Side-chain replacements in a nanobody designed against Arabidopsis RIBF1

The target is chloroplastic FAD synthetase 1 (RIBF1) from Arabidopsis thaliana.

Target sequence: AEGLSPVAGGIVALGKFDALHIGHRELAIQAARIGTPYLLSFVGLAEVLGWKPRAPIVAKCDRKRVLSSWASYCGNIAPVEFEIEFASVRHLNPQQFVEKLSRELRVCGVVAGENYRFGYRASGDASELVRLCKDFGISAYIINSVMDKNQVSVNTEEEDSKSKERGQVSSTRVRHALAAGDVRYVTELLGRPHRVISRTRTQDLTSKRGRISLQTSSLLNLPPGNGVYKACSLIVGDKHPISCKVIVDTSNLYIETEEERFHNSDESQEFQLLGIEFG

Starting nanobody, numbered sequentially along the chain: ELQLVESGGGLVQAGGSLTVSCAASGFTFSDYAMGWSRQAPGKERELVAAITYGGSTYYADTVKGRFTISRDNAKNTLYLQMNSLKPEDTAMYYCAAKPDYWGFDLSDDFDYWGQGTQVTVSG

Predicted starting complex, target first:
Amino acid sequence: AEGLSPVAGGIVALGKFDALHIGHRELAIQAARIGTPYLLSFVGLAEVLGWKPRAPIVAKCDRKRVLSSWASYCGNIAPVEFEIEFASVRHLNPQQFVEKLSRELRVCGVVAGENYRFGYRASGDASELVRLCKDFGISAYIINSVMDKNQVSVNTEEEDSKSKERGQVSSTRVRHALAAGDVRYVTELLGRPHRVISRTRTQDLTSKRGRISLQTSSLLNLPPGNGVYKACSLIVGDKHPISCKVIVDTSNLYIETEEERFHNSDESQEFQLLGIEFG
Amino acid sequence: ELQLVESGGGLVQAGGSLTVSCAASGFTFSDYAMGWSRQAPGKERELVAAITYGGSTYYADTVKGRFTISRDNAKNTLYLQMNSLKPEDTAMYYCAAKPDYWGFDLSDDFDYWGQGTQVTVSG
Repeated sequence: AEGLSPVAGGIVALGKFDALHIGHRELAIQAARIGTPYLLSFVGLAEVLGWKPRAPIVAKCDRKRVLSSWASYCGNIAPVEFEIEFASVRHLNPQQFVEKLSRELRVCGVVAGENYRFGYRASGDASELVRLCKDFGISAYIINSVMDKNQVSVNTEEEDSKSKERGQVSSTRVRHALAAGDVRYVTELLGRPHRVISRTRTQDLTSKRGRISLQTSSLLNLPPGNGVYKACSLIVGDKHPISCKVIVDTSNLYIETEEERFHNSDESQEFQLLGIEFG
Repeated sequence: ELQLVESGGGLVQAGGSLTVSCAASGFTFSDYAMGWSRQAPGKERELVAAITYGGSTYYADTVKGRFTISRDNAKNTLYLQMNSLKPEDTAMYYCAAKPDYWGFDLSDDFDYWGQGTQVTVSG
């Protein structure tokens, strides 16, 4: 067969999957109930749009681990991320995009959130997605937004006993919670502890007076705001996590632990990847 | 450089009305979806309304029917008309922008914000 699409015959979740939060997970879960689940992601957005680069919420090298952790929710099939160059689709109208899904990518179905927008200048909405998918022989499933129902404090009984919500789970909300240093709330939004990845010089992994010092410039994804985080875990290679305290400031991240030296599989490598879980 | 400058906030009585506006510069306005987020003391930031270049809108359930978002593409200006205001609407209101393209939930992924304008609803 001609260049068979990696997602042919699958059920594709549509959206921007920067945080891989519980709303994104729900899309993957629903796709898995229907068929083989994929996440369709766009790459190259900043370049095409003249957009300033931002630190990602999830390090690129950590995305597969997160998606693998969803397998237990997805019938033991971890969803697979499929990337499309944004430049190749930016100017397609909604019909042209659905035609691409049907004829080029050959997907069997799509899942999308109720507020999903697509097509040039976001001209298509969820209703139009359903209508167009029907026209092109693709199943379409619109998934209700996942709401943040956590009650932080009590105002009144009516408010607490009703569907009073802090709003929709979103990547924007994750970024704000991280900036505020509210790592417990970030865990609720993500459905997992936030993991920060550092590409760290091997020489910097030796504890000095019970403290490892890392530059924030070595981080591959967004850390929480400046502060002290007492219930953290340090992950080095395939070793079990090491309990630690982490101090974040503007220029540095300090890890305090009883371990004096940390090694990956090869001490001679100049750099190693280090995982830091907050909360 | 993208800049979003909000204005029009102030003190208003419950049941009253207020319009906030946002002047945008430093980008091609027609390439961006625009929105309003709010943050009350001690609460999380909430997207209140969003609008695409073509005029498609999103509203949070808490404001639907009371707030109207609009944009003047010739003046690079975004508006939020707020009617039937309640004390619960008291918050800092932020203008927001994201590229006007697809693959995104209109209620998510806003990338740029202004400094905000305070709206206080008394009574």

All structures and binding changes are computed rather than measured, and reflect how each variant's predicted interface is rated.

The first candidate carries Y53->S + D100->T. Y53 in CDR2 rests against target R121, while D100 in CDR3 only grazes target R121 and A122. Computed binding goes up, and this becomes the baseline. Both new residues contact R121, and binder T52, S53 and G54 all hydrogen-bond to its backbone. The smaller serine may let CDR2 approach this target loop, although its contribution is not isolated.

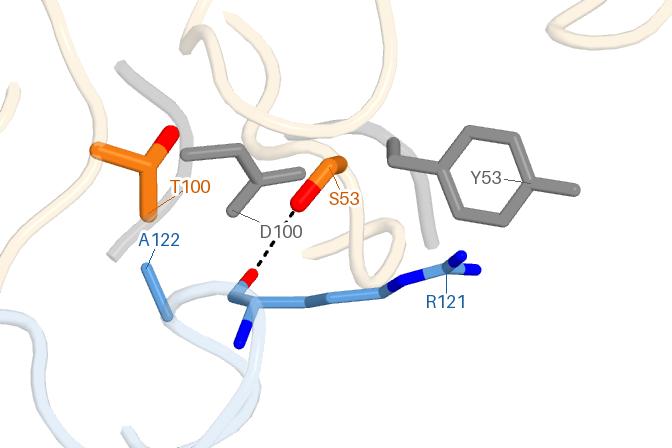
Y53->S + D100->T near target R121 and A122, with old side chains gray, new ones orange and target residues blue. In every panel, a dashed line is a polar contact in that particular model; the description keeps to bonds found in a majority of the models.

T100->S + D108->E alters the threonine against target R121 and an aspartate that hydrogen-bonds to target S170 and the backbone of S171 and T172. Predicted binding is essentially unchanged, and the baseline stays. S100 only brushes target W51, and E108 lies against S170 without those hydrogen bonds, suggesting that they are dispensable.

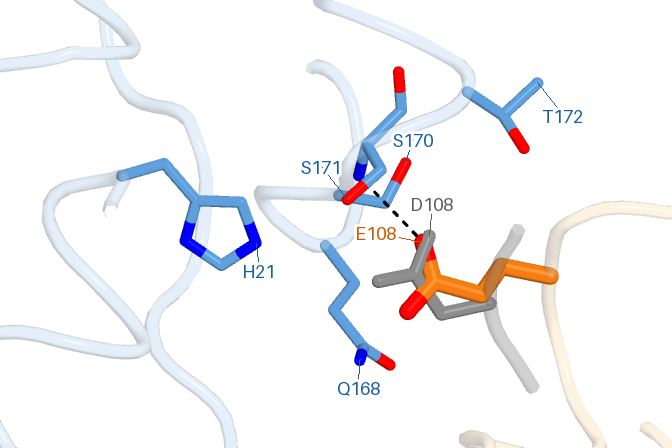
D108->E beside target S170, S171 and T172.

Y101->F removes a CDR3 hydroxyl from a residue that hydrogen-bonds to target K16 and touches L45 and F86. The replacement is predicted to be tolerated but is not adopted. The ring moves toward target V89, L92 and Y120 while keeping F86, so new nonpolar contact may offset the lost bond.

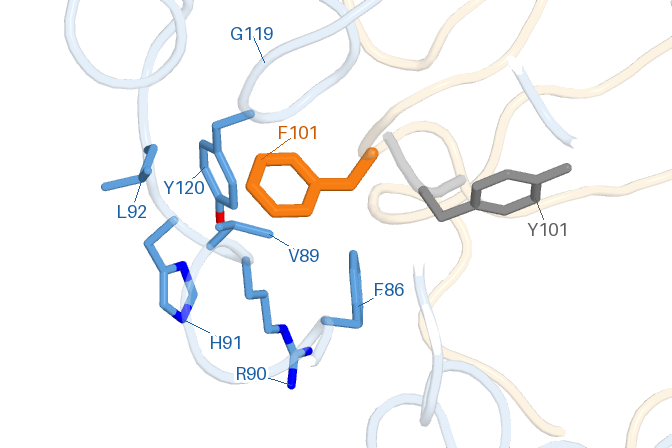
Y101->F among target F86, V89, L92 and Y120.

In G54->E + T100->S, both original residues meet target R121, the CDR2 glycine through a backbone hydrogen bond. The pair comes out behind in the prediction. E54 touches R121 without that bond or a salt bridge, and binder T52 loses its bonds to the same loop. Because T100->S was tolerated in another pairing, the long side chain at 54 is the likelier cause.

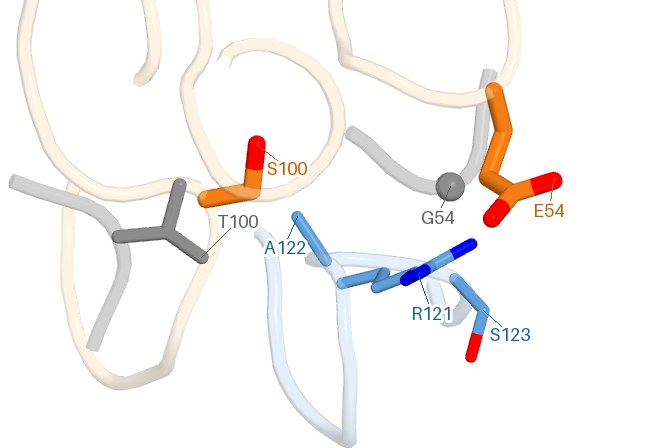
G54->E + T100->S alongside target R121, A122 and S123.

The next candidate is W102->Y + D108->Y. W102 of CDR3 sits among target F42, F86, V89 and F97 and bonds to the R90 backbone, while D108 bonds to the target's S170–T172 stretch. Predicted binding is reduced. Y102 stays in the hydrophobic pocket but loses R90, and Y108 leans on target Q168 and S170 without hydrogen bonds. Tyrosine may fill the pocket less well, though either replacement could be responsible.

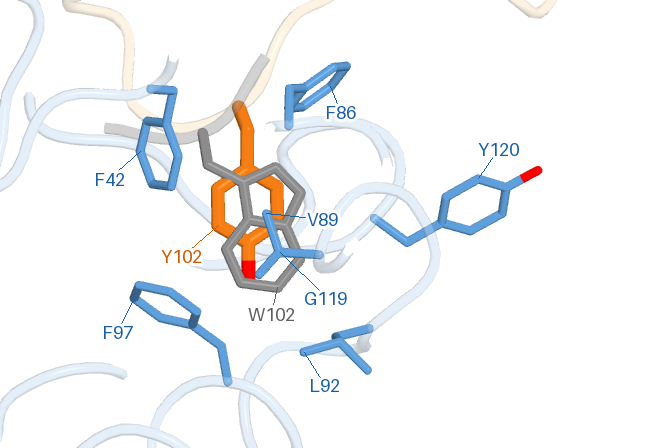
W102->Y with target F42, F86, V89 and F97.

T100->S + D111->E changes the contact with target R121 and lengthens a CDR3 acid salt-bridged to target R54. This is predicted to be advantageous and becomes the baseline. E111 keeps the bridge and adds packing against R54. S100 makes little contact, but binder Y101 gains backbone bonds to target R121 and A122 as binder G103 loses others. A resettling of CDR3 may underlie the gain.

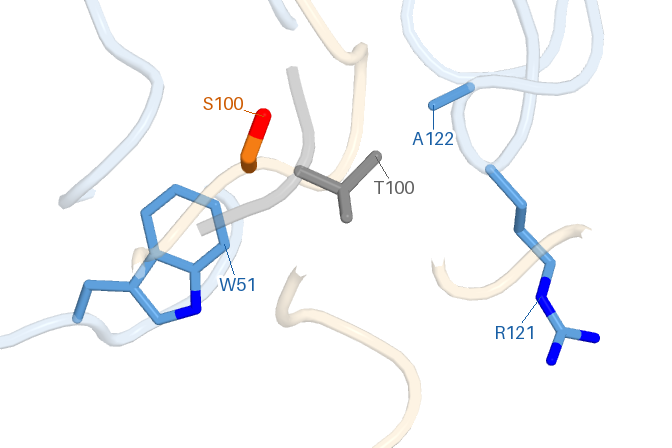
T100->S near target W51, R121 and A122.

S53->Q + D109->E + Y112->E involves a serine bonded to the target R121 backbone, a CDR3 aspartate bridging target K16 and R54, and a tyrosine without stable contact. Computed binding goes down sharply. The nanobody shifts: Q53 lacks the backbone bond, E109 exchanges K16 for target R175, and E112 meets target W51. Longer side chains at 53 and 109 may fit the original polar contacts poorly.

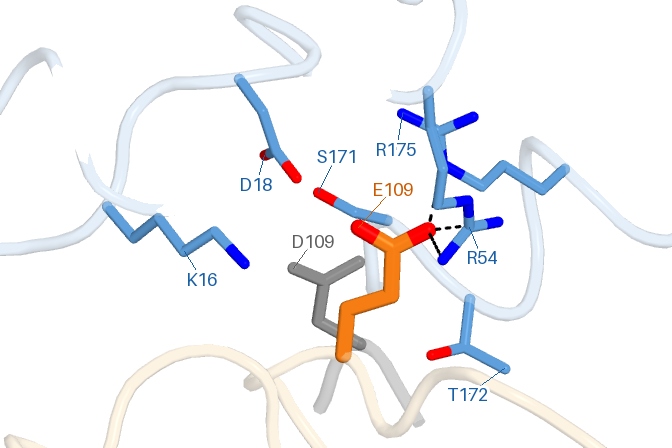
D109->E amid target K16, D18, R54 and R175.

Another candidate combines S30->W + S53->R + D108->Y + E111->Y. S30 in CDR1 skims target R121, S53 bonds to that residue's backbone, D108 bonds to target S170–T172, and E111 pairs with target R54. The set is predicted to be severely damaging. The nanobody cannot be placed reliably, so contacts offer no explanation, although crowding and loss of the salt bridge are plausible.

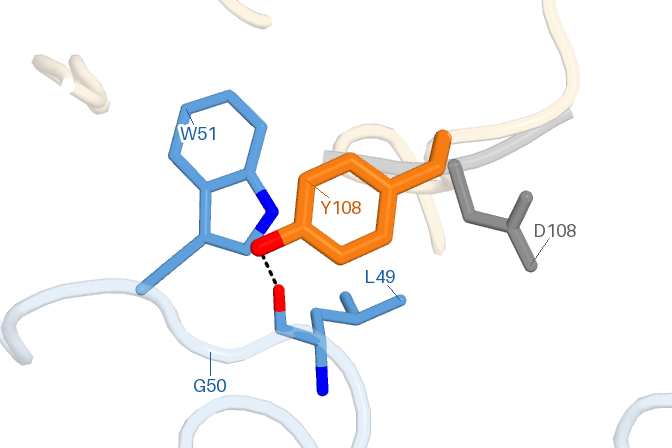
D108->Y, with the old binder overlaid on the new pose, near target L49, G50 and W51.

In S30->E + D31->Y + G35->S + D108->E + E111->D, the original CDR1 residues contribute little contact: S30 grazes target R121, D31 grazes target L49 and W51, and G35 has no stable partner. D108 and E111 engage target S170–T172 and R54, respectively. This candidate comes out far ahead in the prediction and becomes the baseline. Y31 lies against L49 and W51, bonds to W51 through its backbone, and hydrogen-bonds to target R90. E30 and S35 make no lasting contact, E108 rests on S170, and D111 keeps the R54 bridge while bonding to T172. An aromatic ring replacing a charge beside a hydrophobic patch is the most plausible reason, but it is never tested alone.

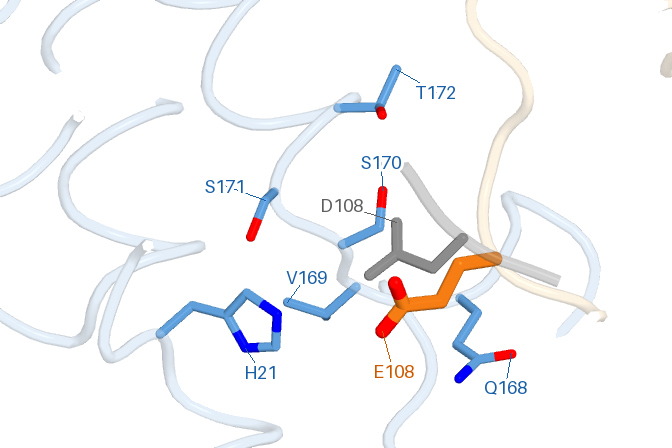
D108->E next to target Q168, S170, S171 and T172.

E30->D + G54->S shortens an unengaged glutamate and replaces the glycine bonded to the target R121 backbone. Predicted binding is about the same, so the baseline stands. D30 forms a salt bridge with R121, and S54 keeps the backbone bond and adds others, without evident benefit. Serine apparently fits here more easily than glutamate.

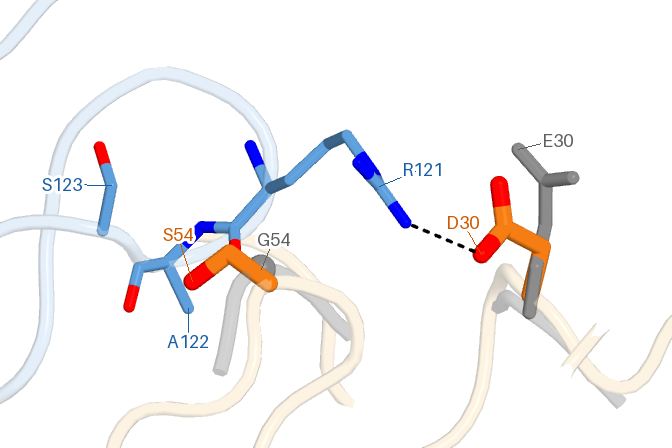
E30->D + G54->S facing target R121, A122 and S123.

E30->D + S100->L pairs the same shortening with a change to the serine that brushes target W51. It is predicted to impair binding greatly. D30 again bridges to target R121, L100 makes scant contact, and binder Y32 loses its contact with W51. Since E30->D was tolerated before, leucine is the likelier cause, perhaps because its bulk disturbs CDR3.

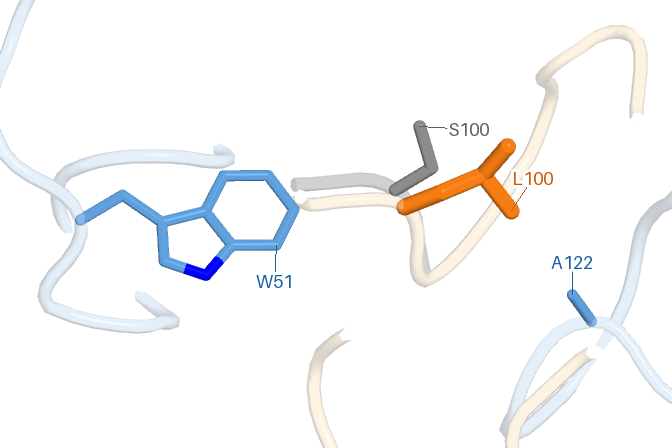
S100->L near target W51 and A122.

With E30->D + F110->Y, the second replacement affects a CDR3 ring only marginally touching target T172 and H176. Computed binding holds level, and neither replacement is kept. D30 pairs with target R121, while Y110 remains peripheral, which probably leaves its hydroxyl little to do.

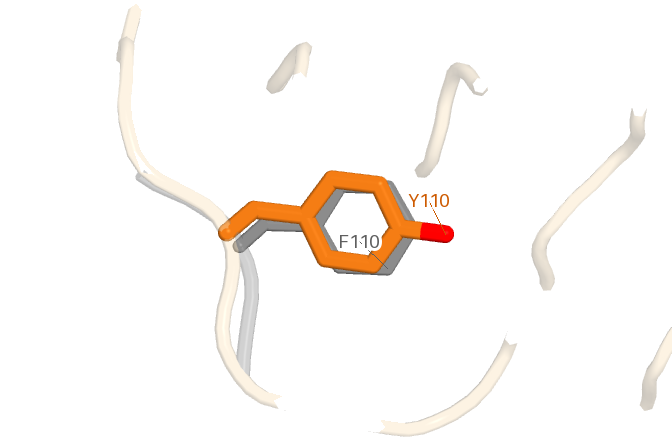
F110->Y, with no target residue close enough to draw.

E30->D + S107->T + D109->Q includes two polar CDR3 positions. S107 hydrogen-bonds to target N115 and Q168, and D109 now bonds to target S170 and bridges to R173. Predicted binding is reduced. D30 reaches target R121, T107 retains only N115, and Q109 bonds to target H176 instead of its former partners. The missing charge, the branched threonine or both may be responsible.

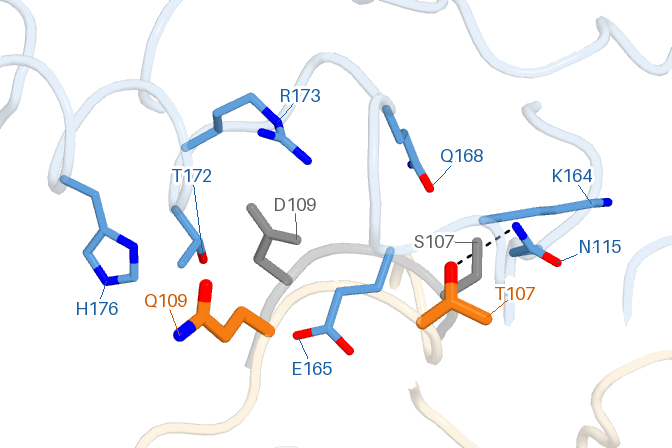
S107->T + D109->Q among target N115, Q168, R173 and H176.

T28->R + E30->D + S107->T changes two CDR1 residues without stable target contact and the serine bonded to target N115 and Q168. The candidate falls far behind in the prediction. R28 and D30 find no steady partner, and T107 bonds to Q168 but merely touches N115. Threonine thus loses one of serine's bonds in both of its appearances, although this hardly explains so large a drop.

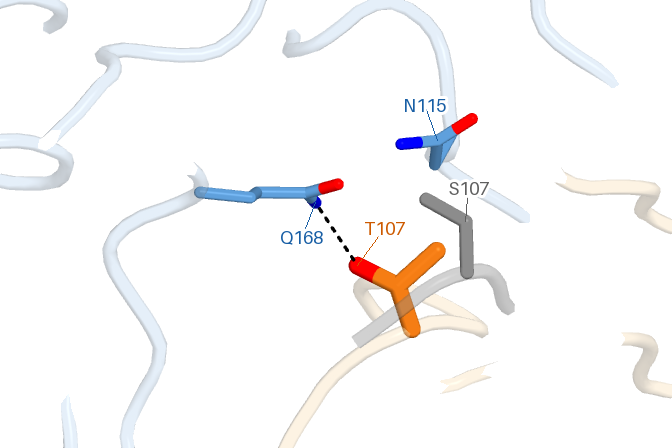
S107->T with target N115 and Q168.

The best design overall is the baseline set by the five-replacement candidate, with predicted binding far above that of the start. Its net changes are S30->E + D31->Y + G35->S + Y53->S + D100->S + D108->E.

Final sequence: ELQLVESGGGLVQAGGSLTVSCAASGFTFEYYAMSWSRQAPGKERELVAAITSGGSTYYADTVKGRFTISRDNAKNTLYLQMNSLKPEDTAMYYCAAKPSYWGFDLSEDFDYWGQGTQVTVSG

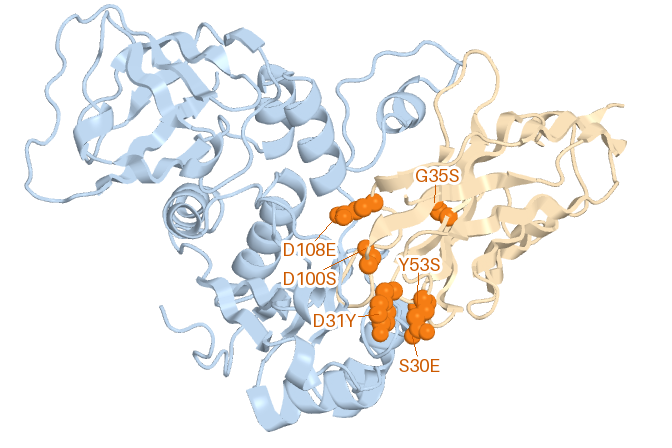
The final complex, with the target pale blue, the binder pale orange and side chains that differ from the start as orange spheres.

The predictions favor aromatic binder residues on the target's hydrophobic surfaces: W102 in the pocket formed by F42, F86, V89 and F97, and Y31 and Y101 against L49 and W51. They favor small binder residues at 53, 54 and 100, which appear to allow backbone hydrogen bonds to the target's R121–A122 loop. On the polar side, they favor binder S107 against target N115 and Q168, D109 near target R173, and either acid at 111 facing target R54. Binder position 108 also accepts either acid, while an extra salt bridge from position 30 brings no evident gain. Although the evidence comes from combined replacements, the predictions disfavor long side chains at binder positions 53 and 54, leucine at 100, tyrosine at 102 or 108, threonine at 107, and removal of the negative charge at 109 or 111.